Side-chain preferences of a minibinder for a PadR family regulator

The starting design is a helical minibinder of 63 residues that rests against a PadR family transcriptional regulator from Actinomycetes, mainly through its third and fourth helices and the loop between them.

Target sequence: MRPDSRPALREPSYFVLAALLGGKLHGYAVIKRVAELSDGRVKLAAGSLYSVLDRLLGEGLVAAAGEEIVNGRARRYYRLTDEGRSVLAEEADRLARAARVVTDRLPRLGLLPGSPGHPSNVRIKPA

Starting binder sequence: QSEEEIFREFLRLNRAGRLSREEKRRYFERFKRGFEFLDQFGFDPEEFGSSDAAFEEFVRLFQ

Modelled complex:
């Protein structure tokens, strides 16, 4: 699949990739970071997390990042791949452009709170 | 019966809807005593404000 034709990331996948921007994380740490970054809108159960990770691993966007021994037991870590960084950056750019379609028009419609000198109070004339 | 076998049985019964809340609590208390999976996953019940809060998160995580 060409990058320009790639389907948009589902919201949980977007936030899992975003969670890994700061470095490798283990499973529950990803869940916590996703909840933080999404302001609580995305709260993954463990099964849902592993379904998302399996998909992202299969797509080459995430990779295993070694293990840490905790109390004699291996703790598995995940990291963002270079391809994962690229896909995430492209999706973030798409979302920013989509948001501008609305936010560029809200000041003209008087829907955004204004600051001193902001044209948010200028009424939009009918076309 | 190994810790792993007990956890797999918990997951199977829970997915099948065959565990009461009280039974889920018994599994949680058993796993809290040093179950390898919690260490591997990184879930630490001591990071919560109460045992009840940790239990509620455990139930949500493994529903």
């Amino acid at each position: 699949m060409r990058p320009d034709s790639r389907p948009a990331l589902r919201e949980p996948s977007y936030f899992v990739l975003a969670a890994l921007l700061g470095g490798k994380l283990h499973g529950y740490a990803v869940i916590k970071r996703v909840a933080e970054l999404s302001d609580g809108r995305v709260k993954l159960a463990a099964g849902s997390l592993y379904s998302v990770l399996d998909r992202l691993l299969g797509e080459g966007l995430v990779a295993a990042a070694g293990e840490e021994i905790v109390n004699g037991r291996a703790r598995r870590y995940y990291r963002l791949t270079d391809e994962g960084r690229s896909v995430l950056a492209e999706e973030a750019d798409r979302l920013a452009r989509a948001a501008r379609v609305v936010t560029d028009r809200l000041p003209r419609l008087g829907l955004l709170p204004g600051s001193p000198g902001h044209p948010s109070n200028v009424r939009i004339k009918p076309a | 019966q190994s810790e792993e076998e007990i956890f797999r049985e918990f997951l199977r019964l829970n997915r099948a809807g065959r565990l009461s809340r009280e039974e889920k609590r018994r599994y949680f208390e058993r796993f809290k005593r040093g179950f390898e999976f919690l260490d591997q996953f990184g879930f630490d019940p001591e990071e919560f404000g109460s045992s009840d809060a940790a239990f509620e998160e455990f139930v949500r995580l493994f529903q």

On the binder's third helix, Phe41 lies among the target's Gly27, Tyr28, Ile31, Ala46 and Tyr50, while Asp39 forms a salt bridge with the target's Arg73. The fourth helix meets the target's Tyr28, Ile31, Leu44 and Ala46. All structures and outcomes here are computed from predicted interfaces, not measured. Each candidate is a set of binder edits made to the current lead, initially the starting design, and compared with it.

The first candidate, E57D+L61I, alters the fourth helix, where Glu57 hydrogen-bonds to the target's Tyr28 and Leu61 lies against its Tyr28 and Ile31. The edits leave the binder's predicted hold on the target far looser, with no reliable bound arrangement. Aspartate has a shorter reach and isoleucine branches closer to the backbone, so either could spoil the fit around the target's Tyr28.

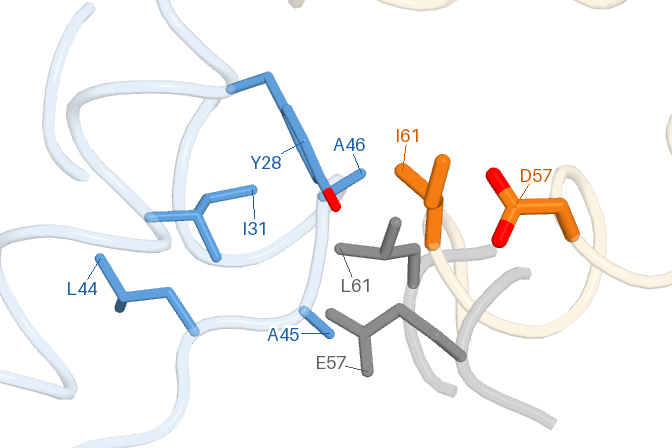
E57D+L61I beside the target's Tyr28, Ile31 and Ala46, with old side chains in gray, new ones in orange and target residues in blue. These views use one predicted model apiece and draw its polar contacts as dashes; the description keeps to bonds found in a majority of the models.

In E36W+G42H+F43I+F48L, the binder gives up Glu36, which rests on the target's Arg73, and Phe43, which rests on its Tyr28, along with Gly42 and Phe48, which only graze the target. Predicted binding worsens sharply, and the binder cannot be placed with confidence. Removing two aromatic rings and a flexible glycine may reshape the loop facing the target's Tyr28, though no single edit can be blamed.

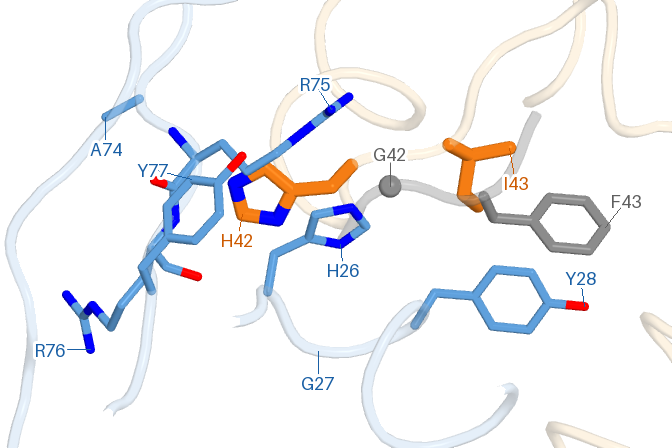
G42H+F43I near the target's His26, Tyr28 and Arg75, overlaid on the earlier design's pose.

The candidate E3D+E36H+F43M+E57L replaces the binder's Glu3 and Glu36, both in contact with the target's Arg73, and Phe43 and Glu57, both against its Tyr28. The change hurts modelled binding badly and yields no dependable complex. Leucine cannot make the glutamate's hydrogen bond, which is one plausible cost among several.

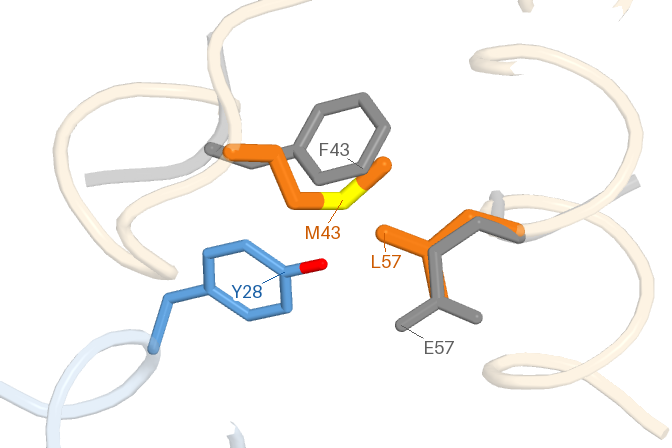
F43M+E57L around the target's Tyr28, overlaid on the earlier design's pose.

F41L acts alone on the binder residue whose ring touches the target's Gly27, Tyr28, Ile31, Ala46 and Tyr50. This variant's affinity is estimated to be higher than that of the starting design, and it becomes the current lead. Leu41 keeps the backbone hydrogen bonds to the target's His26 and Tyr28 and still fits against Gly27, Tyr28 and Tyr50, but no longer reaches Ile31 or Ala46. A smaller hydrophobic side chain may sit more comfortably here, even though it touches less of the target.

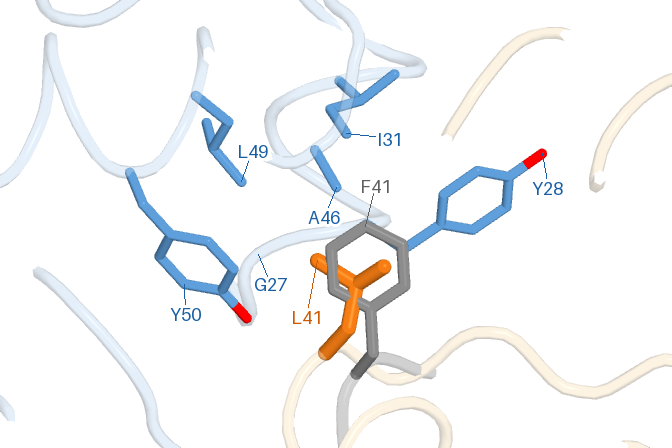
F41L among the target's Gly27, Tyr28, Ile31, Ala46 and Tyr50.

L41K exchanges that leucine, seated against the target's Gly27, Tyr28 and Tyr50, for lysine. When it is introduced, predicted binding declines steeply and no credible placement remains. The likely reason is the cost of putting a charged group into a largely nonpolar recess.

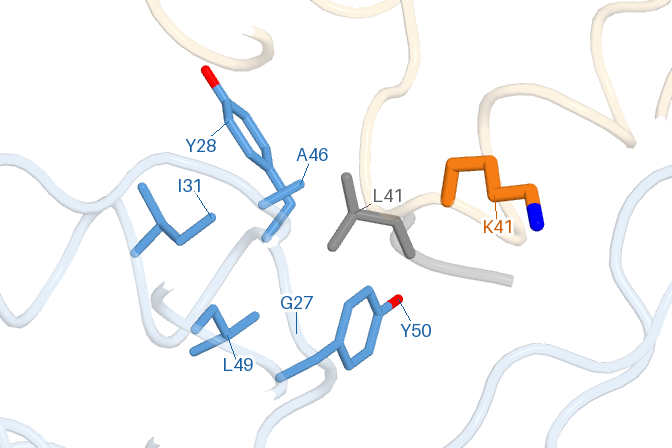
L41K near the target's Tyr28, Leu49 and Tyr50, overlaid on the earlier design's pose.

The candidate E36W+Q40Y+R60I+L61V replaces the binder's Glu36, now without a steady contact, and Gln40, which brushes the target's strand at Ala74 to Arg76. It also replaces Arg60, hydrogen-bonded to the backbone of the target's Leu44, and Leu61, set against its Tyr28 and Ile31. Following these edits, the modelled complex shows severely impaired binding and an uncertain geometry. Isoleucine cannot supply arginine's hydrogen bond, and two residues branched near the backbone may also weaken the fourth helix.

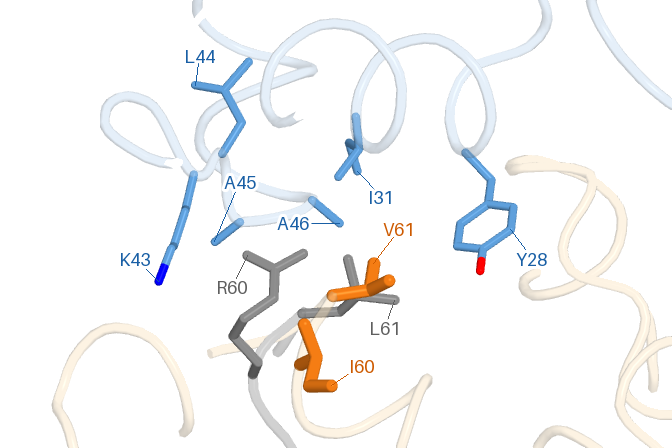
R60I+L61V beside the target's Tyr28, Ile31, Leu44 and Ala46.

F35N+Q40E changes the binder's Phe35, a loop residue with no lasting target contact, and Gln40, at the edge of the target's strand. The pair leaves the predicted hold tighter, and both edits join the current lead. Glu40 forms a salt bridge and a backbone hydrogen bond with the target's Arg76, while Asn35 just reaches its Arg73. An acid suits this arginine-rich strand and is the more evident explanation, although the edits are not tested separately.

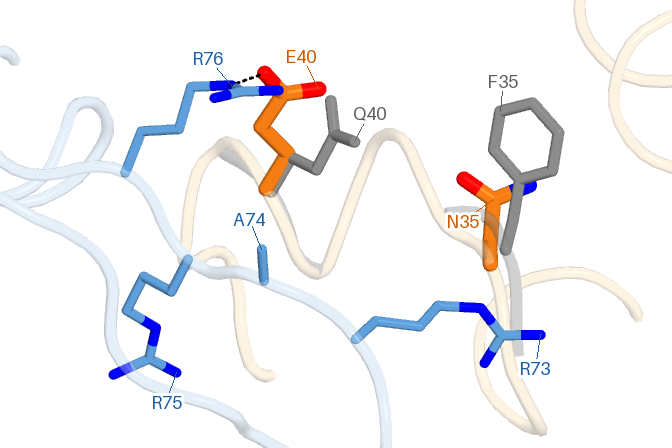
F35N+Q40E along the target's strand from Arg73 to Arg76.

In A16S+E36R+E40D+F62L, the binder's Ala16 and Glu36 have no steady contacts to lose, whereas Glu40 pairs with the target's Arg76 and Phe62 rests on its Ala46. Predicted binding worsens. Asp40 keeps the salt bridge and gains a hydrogen bond to the target's Tyr50, but loses the backbone bond to Arg76, and Leu62 scarcely reaches the target's Ala46. Ser16 and Arg36 stay clear of the target. Either weakened contact could account for the decline.

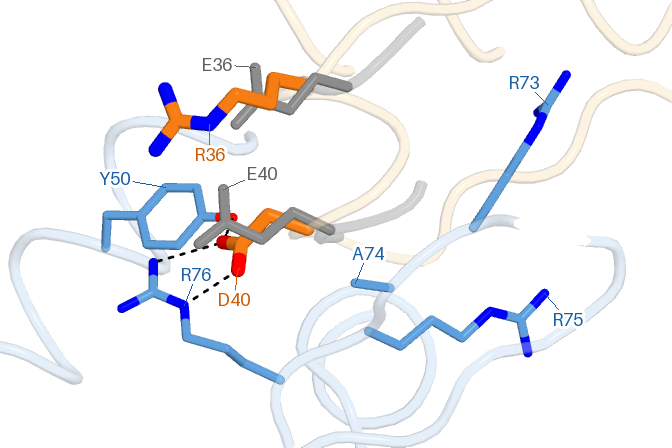
E36R+E40D with the target's Tyr50, Arg73 and Arg76.

L41G removes the binder side chain that lies against the target's Gly27, Tyr28 and Tyr50. The change greatly hurts computed binding, and the binder finds no convincing position. Glycine probably leaves the recess empty and loosens the backbone that bonds to the target there, so the benefit of a smaller residue has a limit.

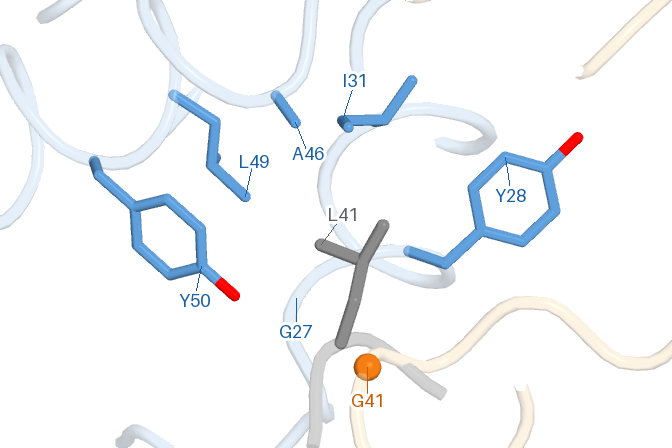
L41G near the target's Gly27, Tyr28 and Tyr50, overlaid on the earlier design's pose.

D39E+E40K+L41F+R60K alters the binder's salt bridges to the target's Arg73 and Arg76, the leucine in the recess, and the arginine bonded to the target's Leu44. Affinity is estimated to be far lower than that of the current lead, with no trustworthy model of the complex. Lys40 would face the target's Arg76 with a like charge, and Phe41 undoes an earlier favorable edit, so both may contribute.

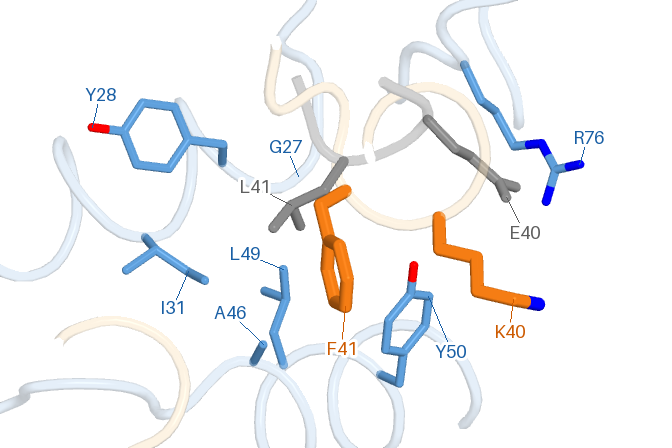
E40K+L41F with the target's Tyr28, Tyr50 and Arg76.

E4D+F37M+E46S+V59L involves four binder residues, none of which steadily touches the target. When these edits are introduced, predicted binding improves, and all four are carried forward. Met37 makes glancing contact with the target's Tyr50, and the others remain off the interface. The contacts do not explain the gain, which might reflect a change in the binder's own packing.

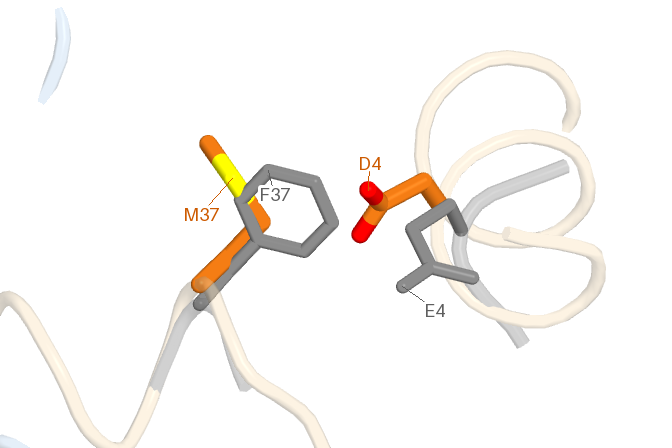
E4D+F37M, with no target residue close enough to be drawn.

In R33Q+D39L+F48M+E57I, the binder loses Arg33, which skims the target's Arg73, and Asp39, which forms a salt bridge with it. Phe48 and Glu57, both now resting on the target's Tyr28, are replaced too. The modelled complex shows heavily impaired binding and no settled orientation. Swapping two acids for hydrocarbon side chains removes both the salt bridge and the hydrogen bond to the tyrosine, a likely source of the loss.

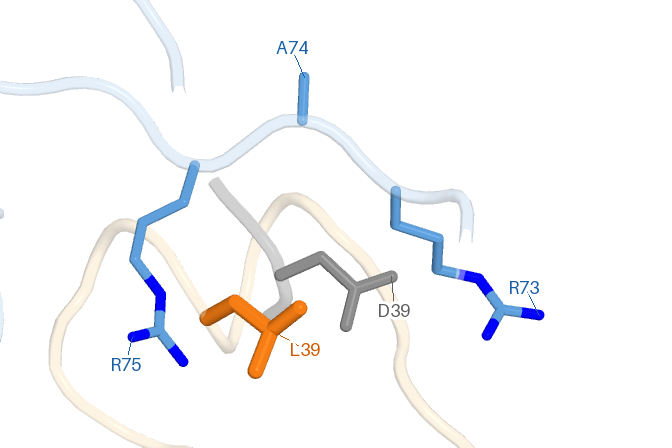
D39L beside the target's Arg73, Ala74 and Arg75, overlaid on the earlier design's pose.

F48M+L61V changes two binder residues that lean on the target's Tyr28, with Leu61 also reaching its Ile31. The pair leaves the predicted hold looser. Both new residues still touch the tyrosine, but Val61 trades the target's Ile31 for side-chain contact with Ala46, and the binder's Arg60 loses its hydrogen bond to the target's Leu44. The shorter valine may let the fourth helix shift, though Met48 could share responsibility.

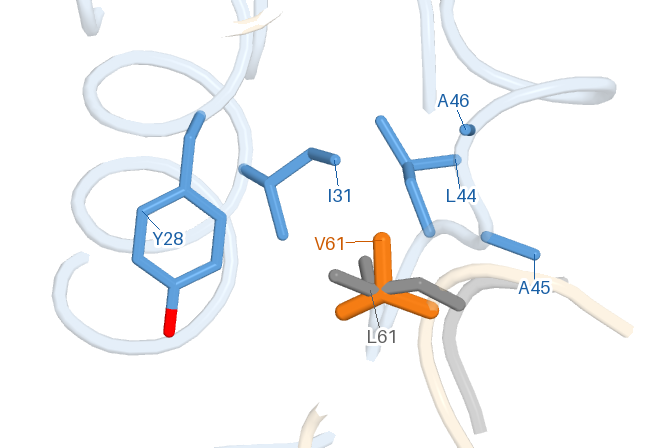
L61V among the target's Tyr28, Ile31, Leu44 and Ala46.

L41Y+E57N replaces the binder's leucine in the recess and its glutamate hydrogen-bonded to the target's Tyr28. Predicted binding worsens greatly, and the binder's position becomes unreliable. Tyrosine adds bulk and a hydroxyl where leucine is already preferred to phenylalanine, while asparagine may be too short to stand in for the glutamate.

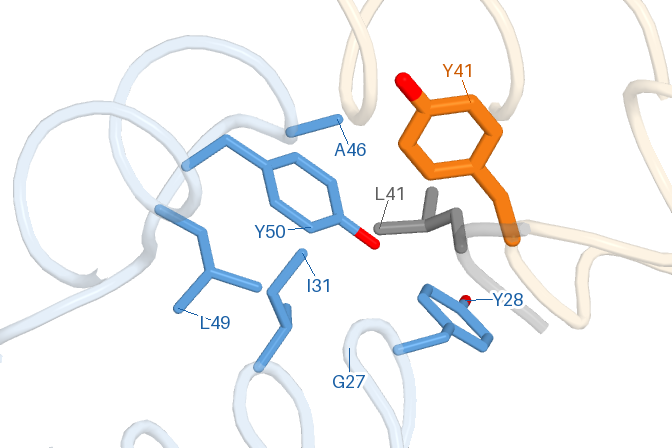
L41Y among the target's Gly27, Tyr28, Ile31 and Tyr50.

I6V+K32R makes conservative edits in the binder's first and second helices, at residues with no regular target contact. The change is roughly neutral for predicted binding, and the current lead is retained. Neither new residue engages the target, consistent with similar side chains being tolerated away from the interface.

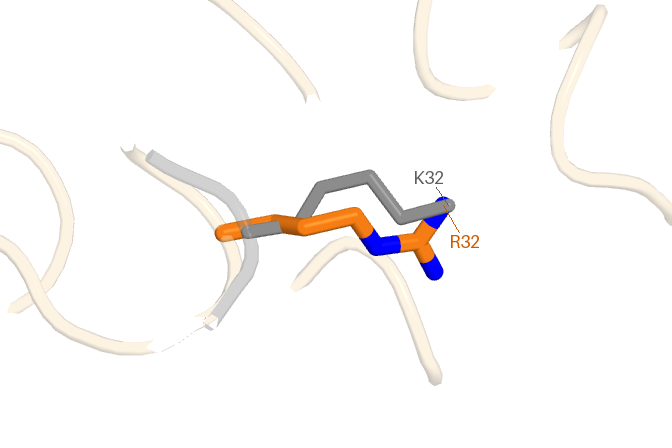
K32R in the binder, with no target residue near enough to be drawn.

N35F+E40Q+L41F+A53E restores three starting residues and changes the binder's Ala53, which is off the interface. Beforehand, Asn35 grazes the target's Arg73, Glu40 pairs with its Arg76 and Leu41 occupies the recess. Affinity is estimated to be far lower than that of the current lead. Gln40 hydrogen-bonds to the target's Ala74 and Arg76 but forms no salt bridge, Phe41 again reaches its Ile31 and Ala46, and Phe35 and Glu53 make no steady contact. The result suggests that charge pairing and fit matter more here than added contact, though the edits cannot be disentangled.

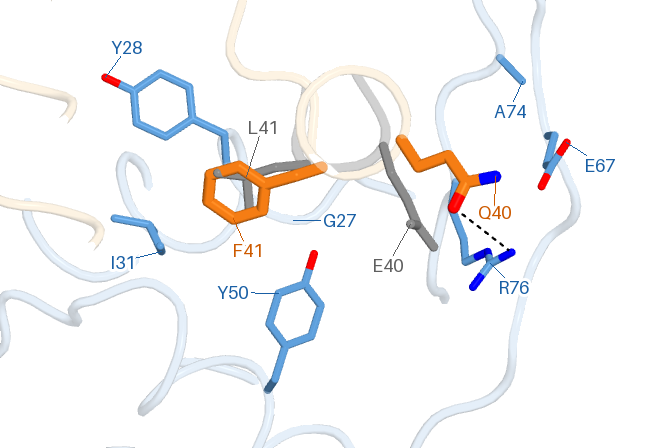
E40Q+L41F with the target's Tyr28, Ile31, Tyr50, Ala74 and Arg76.

D39E+E40A+E47W+L61F alters the binder's acids facing the target's Arg73 and Arg76, the now uninvolved Glu47, and Leu61, which lies on the target's Tyr28 and Ile31. When these edits are introduced, computed binding declines sharply, leaving no well-defined complex. Alanine cannot form a salt bridge, and phenylalanine may crowd the space that leucine fills.

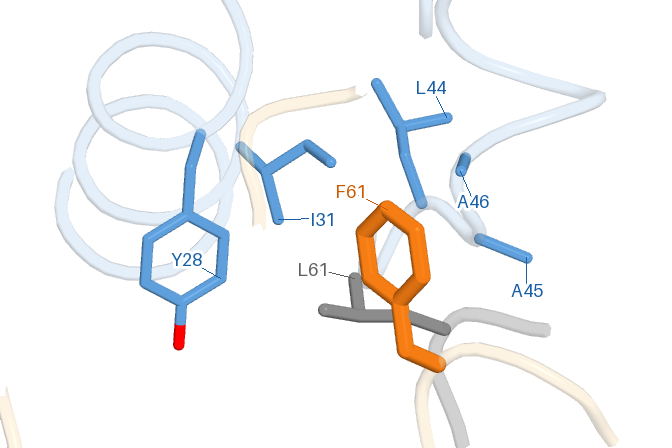
L61F near the target's Tyr28, Ile31 and Ala46, overlaid on the earlier design's pose.

R33Q+G34L+N35Q+E47M replaces three consecutive binder residues that lightly touch the target's Arg73, together with the uninvolved Glu47. Following these edits, the modelled complex shows greatly impaired binding, and its arrangement is in doubt. Such faint contacts hardly explain the loss. Gly34 may instead permit a turn into the third helix that leucine cannot easily adopt.

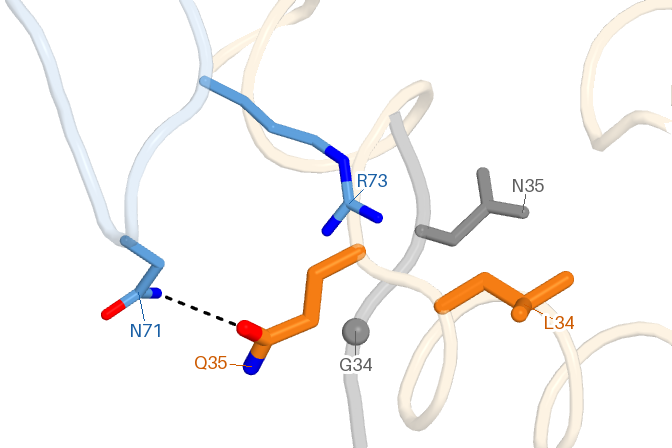
G34L+N35Q near the target's Asn71 and Arg73.

The best design overall therefore carries E4D+F35N+F37M+Q40E+F41L+E46S+V59L. It is predicted to bind far better than the starting design, and its interface is modelled with confidence.

Final binder sequence: QSEDEIFREFLRLNRAGRLSREEKRRYFERFKRGNEMLDELGFDPSEFGSSDAAFEEFLRLFQ

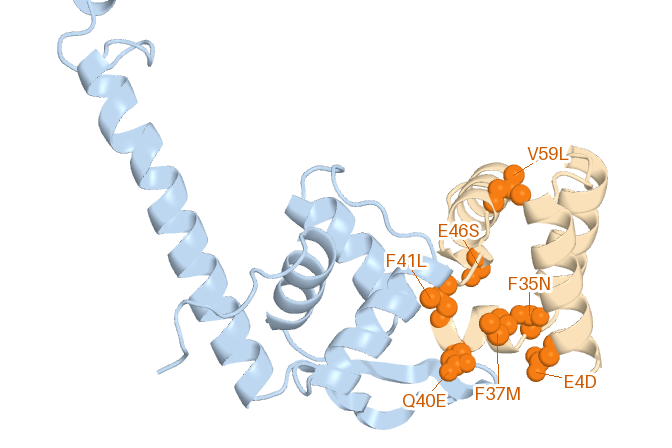
The whole final complex, with the target in pale blue, the binder in pale orange and side chains that differ from the start as orange spheres.

For this target, the predictions favor a medium-sized hydrophobic side chain at binder position 41, against the target's Gly27, Tyr28 and Tyr50, with backbone hydrogen bonds to its His26, Gly27 and Tyr28. Single edits place leucine ahead of phenylalanine and far ahead of lysine or glycine. Next to it, they favor acids, with the binder's Asp39 and Glu40 facing the target's Arg73 and Arg76.

The remaining preferences, like those for the acids, rest on combined edits and are less certain. The target's Tyr28 appears best served by the binder's aromatic Phe43 and Phe48, hydrogen-bonding Glu57 and hydrophobic Leu61, which also reaches the target's Ile31. The binder's Arg60 bonds to the backbone of the target's Leu44, and Phe62 covers its Ala46. The predictions argue against removing or reversing the negative charges at binder positions 39 and 40, putting charge or extra bulk at 41, shortening 57 or making it nonpolar, reshaping Leu61, and disturbing the turn around Gly34.